Target, a YgjP-like metallopeptidase domain-containing protein from Oscillatoriales: MTTSKSPTDYQITIAQIPVQVIRKSIKNLHIGVYPPEGRVRVAAPLHFTDDNIRLAIISRLSWIKKHQAKFAAQPRQSPR

Starting nanobody (VHH): QVQLVESGGGLAKPGGSLRLSCVATGTVHELLLMGWYRQAPGKDRELVAEITKSGNTKYADSVKGRFTISRDDAKNAVYLQMSDLKSEDTAVYYCNIWDLIDRGYGFTVYDYWGQGTRVTVSS

The site combined a target strand, L29 to Y34, with a helical face carrying L55, A56, R60, W63 and I64. The nanobody's CDR3 paired with the strand through backbone hydrogen bonds and laid side chains against the helix, alongside CDR1. Numbering is sequential along each chain, not an antibody scheme.

Every structure and outcome here was computed, with nothing measured in a lab. Each candidate was compared with its parent, the best design up to that point, and all substitutions were in the binder.

## Candidate 1

F to M at position 107, in CDR3, made predicted affinity much lower. F107 had hydrogen bonded to the backbone of target I31, with its ring against target I31, A56, R60, W63 and I64. The methionine variant could not be placed reliably, suggesting that a flexible chain was a poor replacement for the broad ring.

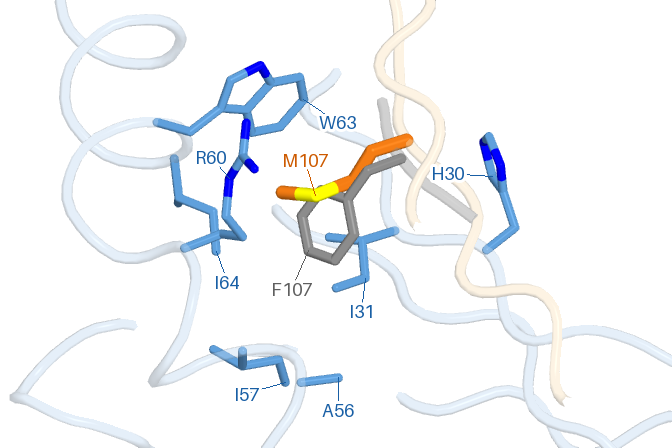
F to M at position 107 near target I31, R60 and W63, with the old side chain gray, the new one orange and target residues blue. Only one of the repeated predictions is pictured each time, with dashes for its possible hydrogen bonds; the text goes by what most predictions agree on, which may be fewer bonds.

## Candidate 2

With Y to H at position 110, in CDR3, predicted affinity was essentially unchanged. Either ring rested against target N28. Binder L32 lost contact with target L55, and binder T108 its hydrogen bond to target H30, at no evident cost. The parent was kept.

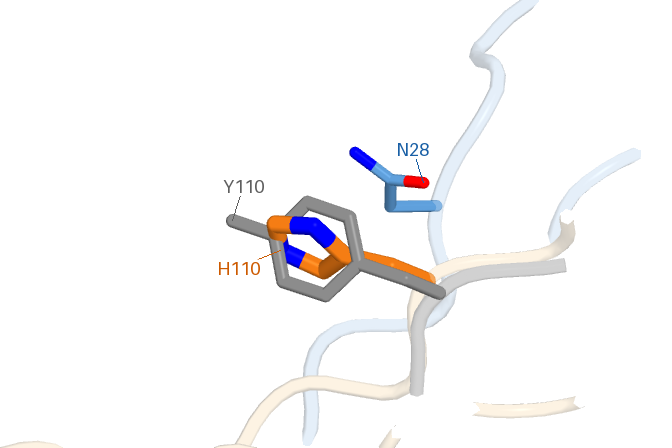
Y to H at position 110 beside target N28.

## Candidate 3

After G to L at position 106, in CDR3, the modelled interface deteriorated sharply. Glycine had only grazed target I31, G32 and W63, and leucine yielded no dependable complex. There may have been too little room beside the strand for a bulky side chain.

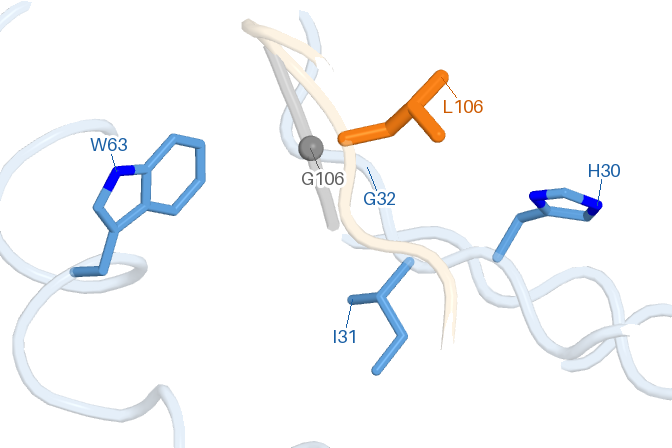
G to L at position 106 with target H30, I31, G32 and W63.

## Candidate 4

Y to R at position 105 and D to P at position 111, both in CDR3, gave much higher predicted affinity. R105 kept the backbone hydrogen bond to target V33 and added contact with target Y34. P111 traded aspartate's hydrogen bonds to target N28 and H47 for packing against N28 and F48, while binder F107 lost contact with target W63.

Arginine and proline can both sit well against aromatic rings, and proline may have stiffened the loop, but neither substitution was tested alone. This became the parent.

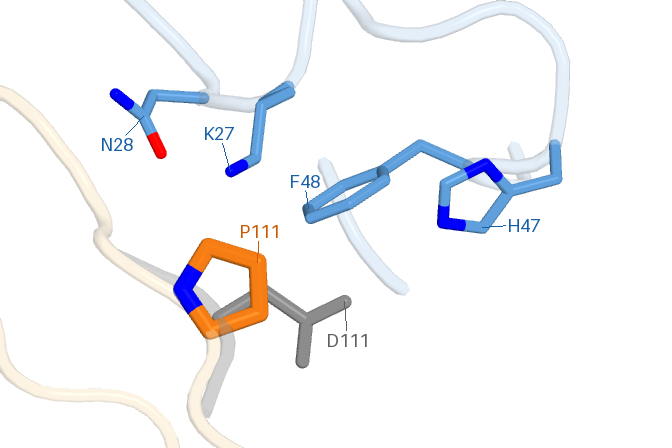
D to P at position 111 among target K27, N28, H47 and F48.

## Candidate 5

Pairing L to Q at position 32, in CDR1, with F to L at position 107 left predicted affinity far lower. Binder L32 had covered target L55 and A56, and F107 had bridged strand and helix. No trustworthy pose emerged. Added polarity on a nonpolar patch, loss of the ring, or both could have been responsible.

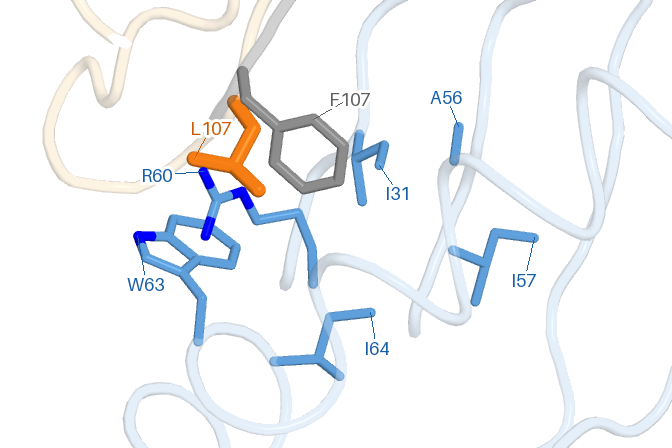
F to L at position 107 facing target I31, A56, R60 and I64.

## Candidate 6

This candidate changed CDR3 by W to N at position 98, D to Q at position 102, R to V at position 105 and T to F at position 108. The modelled interface deteriorated severely. In the parent, W98 had touched target F48 and N52, D102 had formed a salt bridge with target R60, and R105 and T108 had lined the strand. The new arrangement was too uncertain to blame any one substitution.

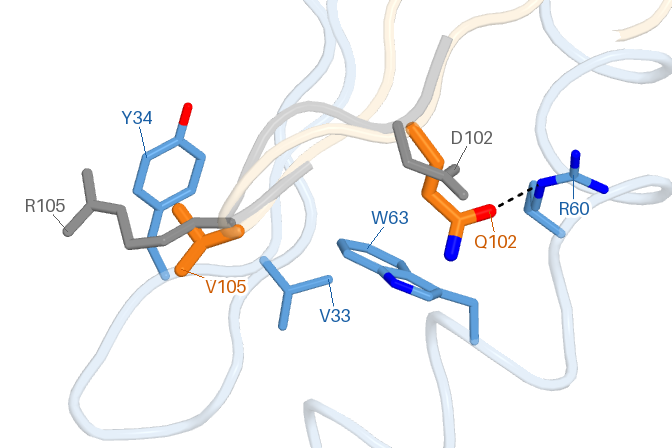
R to V at position 105 and D to Q at position 102, with target V33, Y34, R60 and W63.

## Candidate 7

Predicted affinity was higher with W to L at position 98. Leucine preserved the contacts with target F48 and N52, and binder V109 now reached F48 too, perhaps because the smaller side chain let the loop settle differently. Binder R105 lost its backbone bond to target V33, and T108 its packing against target H30. L98 was carried forward with R105 and P111.

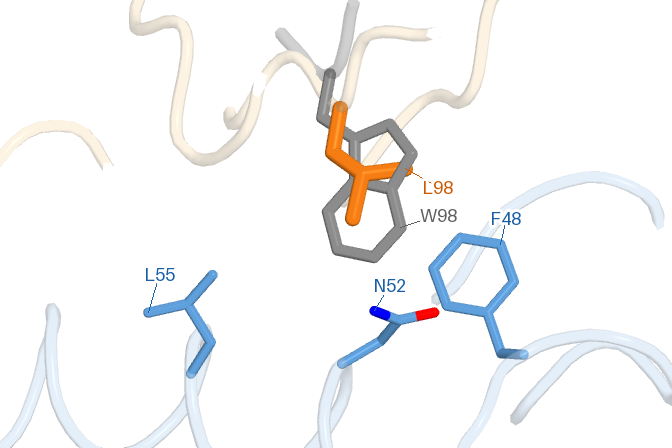
W to L at position 98 next to target F48, N52 and L55.

## Candidate 8

D to Y at position 102 caused a large deterioration of the modelled interface. The salt bridge to target R60 gave way to a hydrogen bond with it and packing against target R60 and W63. The strand contacts lost in candidate 7 returned, while binder F107 lost a contact with target I57. In this parent, the added packing apparently did not cover the losses.

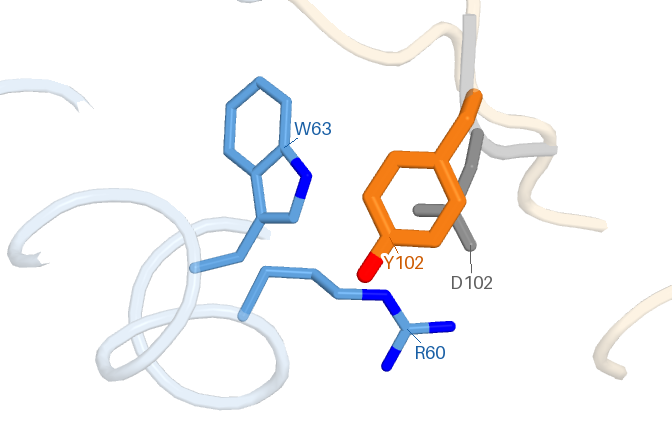
D to Y at position 102 beside target R60 and W63.

## Candidate 9

E to L at position 30, in CDR1, together with L to W at position 98 lowered predicted affinity. Binder E30 had formed a salt bridge with target R60, which leucine hardly reached. W98 still touched target F48 and N52 and the strand contacts returned, but binder V109 left F48. The reversal may simply have undone candidate 7's gain.

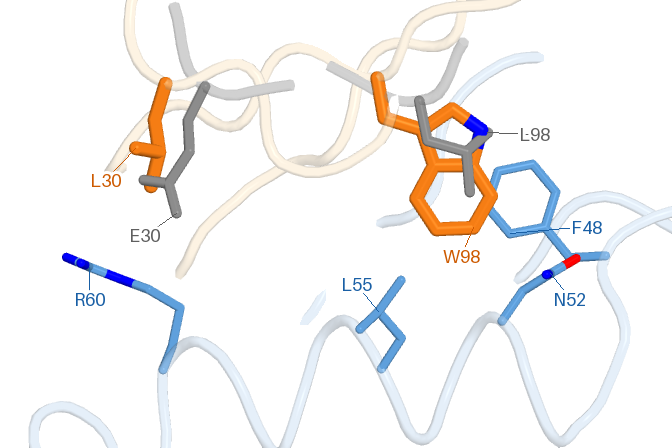
L to W at position 98 and E to L at position 30, with target F48, N52, L55 and R60.

## Candidate 10

On its own, E to L at position 30 left predicted affinity about level. The salt bridge to target R60 disappeared and leucine found no lasting partner, while binder T108 regained packing against target H30. That bridge seemed dispensable, pointing to position 98 as the likelier cause of candidate 9's decline. The parent stayed.

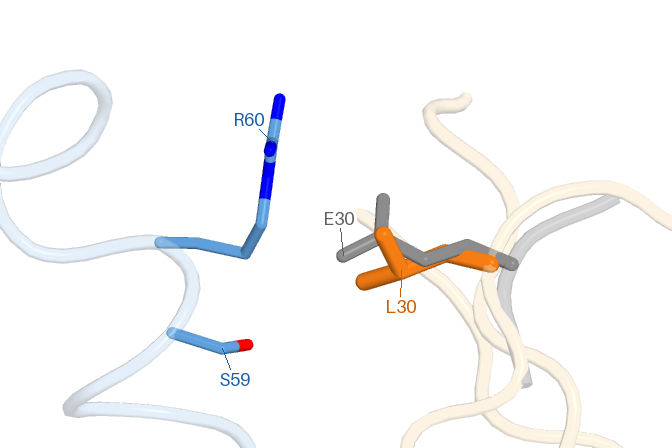
E to L at position 30 near target S59 and R60.

## Candidate 11

G to P at position 106 resulted in much lower predicted affinity. Like glycine, proline only brushed the target, but neighboring binder F107 lost contact with target A56 and I57. Proline's restricted backbone may have shifted that ring.

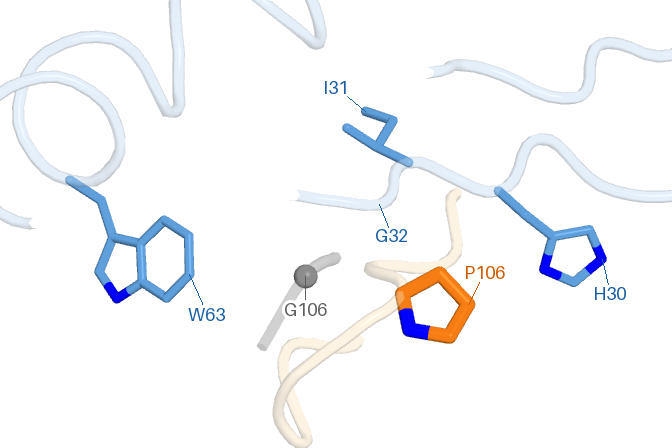
G to P at position 106 alongside target H30, I31, G32 and W63.

## Candidate 12

When D to Y at position 102 was combined with G to S at position 106, the modelled interface deteriorated greatly. Y102 again replaced the salt bridge with a hydrogen bond to target R60 and packing against R60 and W63, and S106 touched target H30. Binder K58 gained a salt bridge to target D51 and R105 bonded to target V33, but F107 lost target I57. Since Y102 alone had also fared badly, serine's share was unclear.

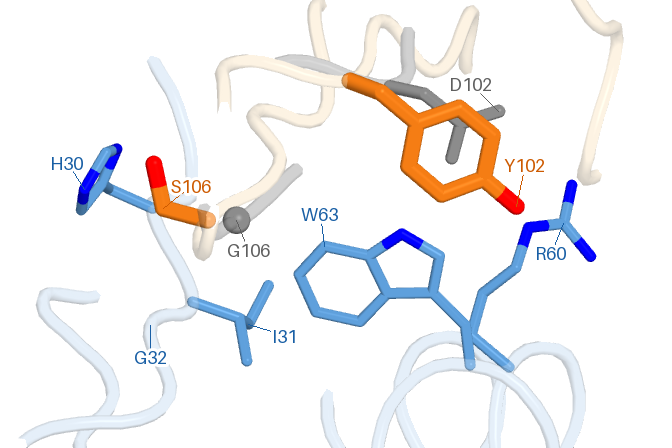
G to S at position 106 and D to Y at position 102, with target H30, G32, R60 and W63.

## Candidate 13

The substitutions were R to P at position 105, G to D at position 106, F to E at position 107 and T to E at position 108. Predicted affinity was far lower. This stretch had followed the target strand and supplied the F107 ring, and its replacement had no reliable placement. Putting charge into a largely nonpolar pocket was one plausible cause among several.

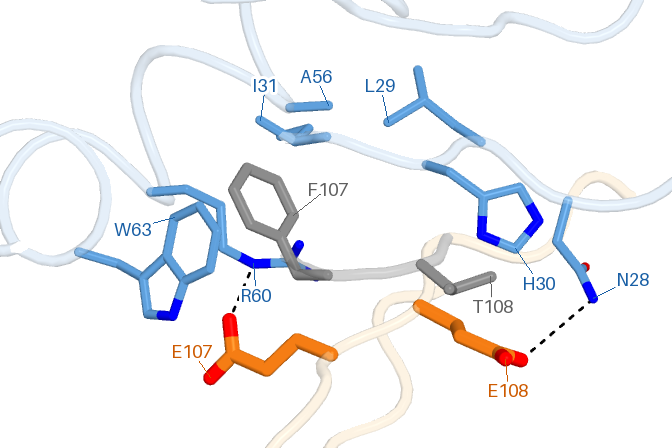
F to E at position 107 and T to E at position 108, near target H30, I31, R60 and W63.

## Candidate 14

L to I at position 98, F to E at position 107, T to N at position 108 and P to G at position 111 made the modelled interface deteriorate steeply. The old residues had engaged target F48, the pocket by target I31, and target H30 and N28. No credible pose was available to compare, though losing the ring and loosening the loop could both have hurt.

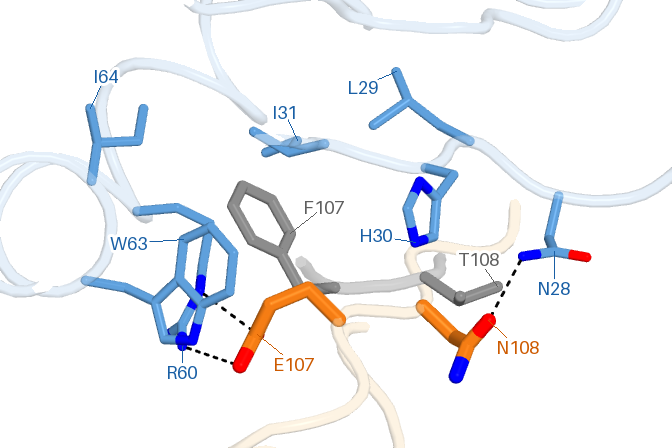
F to E at position 107 and T to N at position 108, near target H30, I31, W63 and I64.

## Candidate 15

With E to K at position 30, predicted affinity was lower. Lysine hydrogen bonded to the backbone of target S59, and binder K58 paired with target D51. However, the former salt bridge to target R60 became a close approach of positive charges. Repulsion would explain why lysine carried a cost when neutral leucine had not.

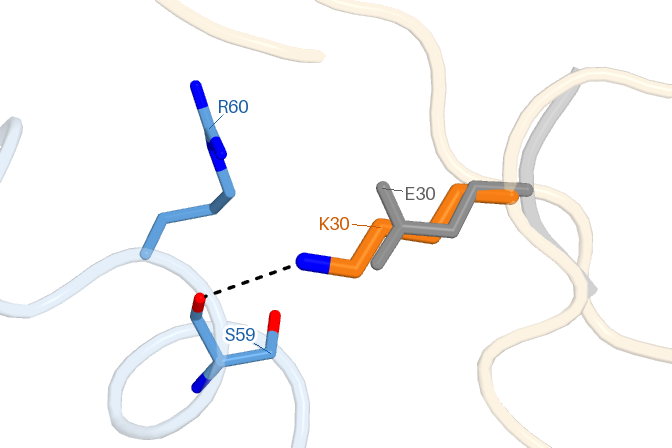
E to K at position 30 beside target S59 and R60.

## Candidate 16

This candidate combined E to L at position 30, L to W at position 98, D to Y at position 102 and G to S at position 106. The modelled interface improved, and all four were kept.

Target R60 lost its salt bridges to positions 30 and 102. Instead, Y102 hydrogen bonded to it and lay against it and target W63, while binder L32 moved from target L55 to S59 and R60. W98 reached target L55 as well as F48 and N52, and R105 recovered its backbone bond to target V33. Binder L30 and S106 made only glancing contact, binder T52 lost target L55, and F107 lost target A56.

The same substitutions had lost as separate pairs in candidates 9 and 12. Together they may have allowed repacking around target R60 and L55, although the contacts did not fully explain the reversal.

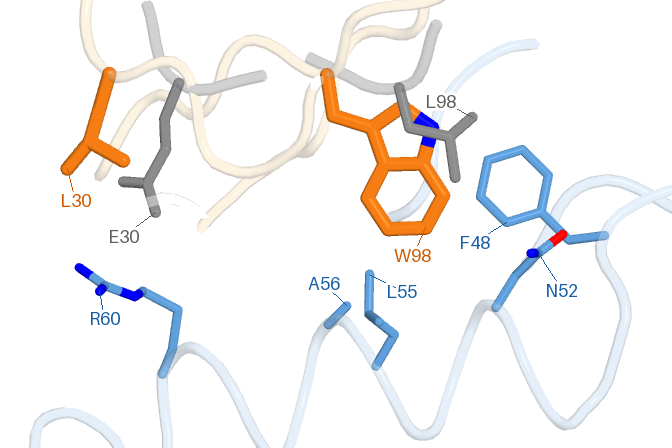
L to W at position 98 and E to L at position 30, with target F48, N52, L55, A56 and R60.

## The resulting design

Candidate 16 was the best overall, with a confidently modelled interface and much higher predicted affinity than the start. It carried L30, Y102, R105, S106 and P111, with position 98 back to tryptophan.

Final sequence: QVQLVESGGGLAKPGGSLRLSCVATGTVHLLLLMGWYRQAPGKDRELVAEITKSGNTKYADSVKGRFTISRDDAKNAVYLQMSDLKSEDTAVYYCNIWDLIYRGRSFTVYPYWGQGTRVTVSS

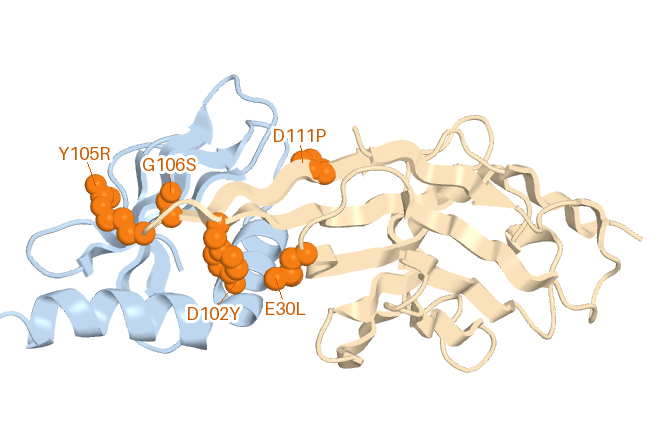
The whole final complex, with the target pale blue, the binder pale orange and side chains that differ from the start as orange spheres.

The predictions favored a CDR3 whose backbone at positions 105, 107 and 109 paired with target V33, I31 and L29, with phenylalanine at 107 between strand and helix. They also favored R105 and P111 as a pair, against target Y34 and F48, and a hydrophobic residue at 98, where the choice of leucine or tryptophan depended on the other substitutions. Position 110 accepted tyrosine or histidine.

Target R60 was suited either by aspartate at binder position 102 or by tyrosine there, the latter only in company with L30, W98 and S106. The predictions argued against replacing F107, putting leucine or proline at 106, or placing a positive charge at binder position 30.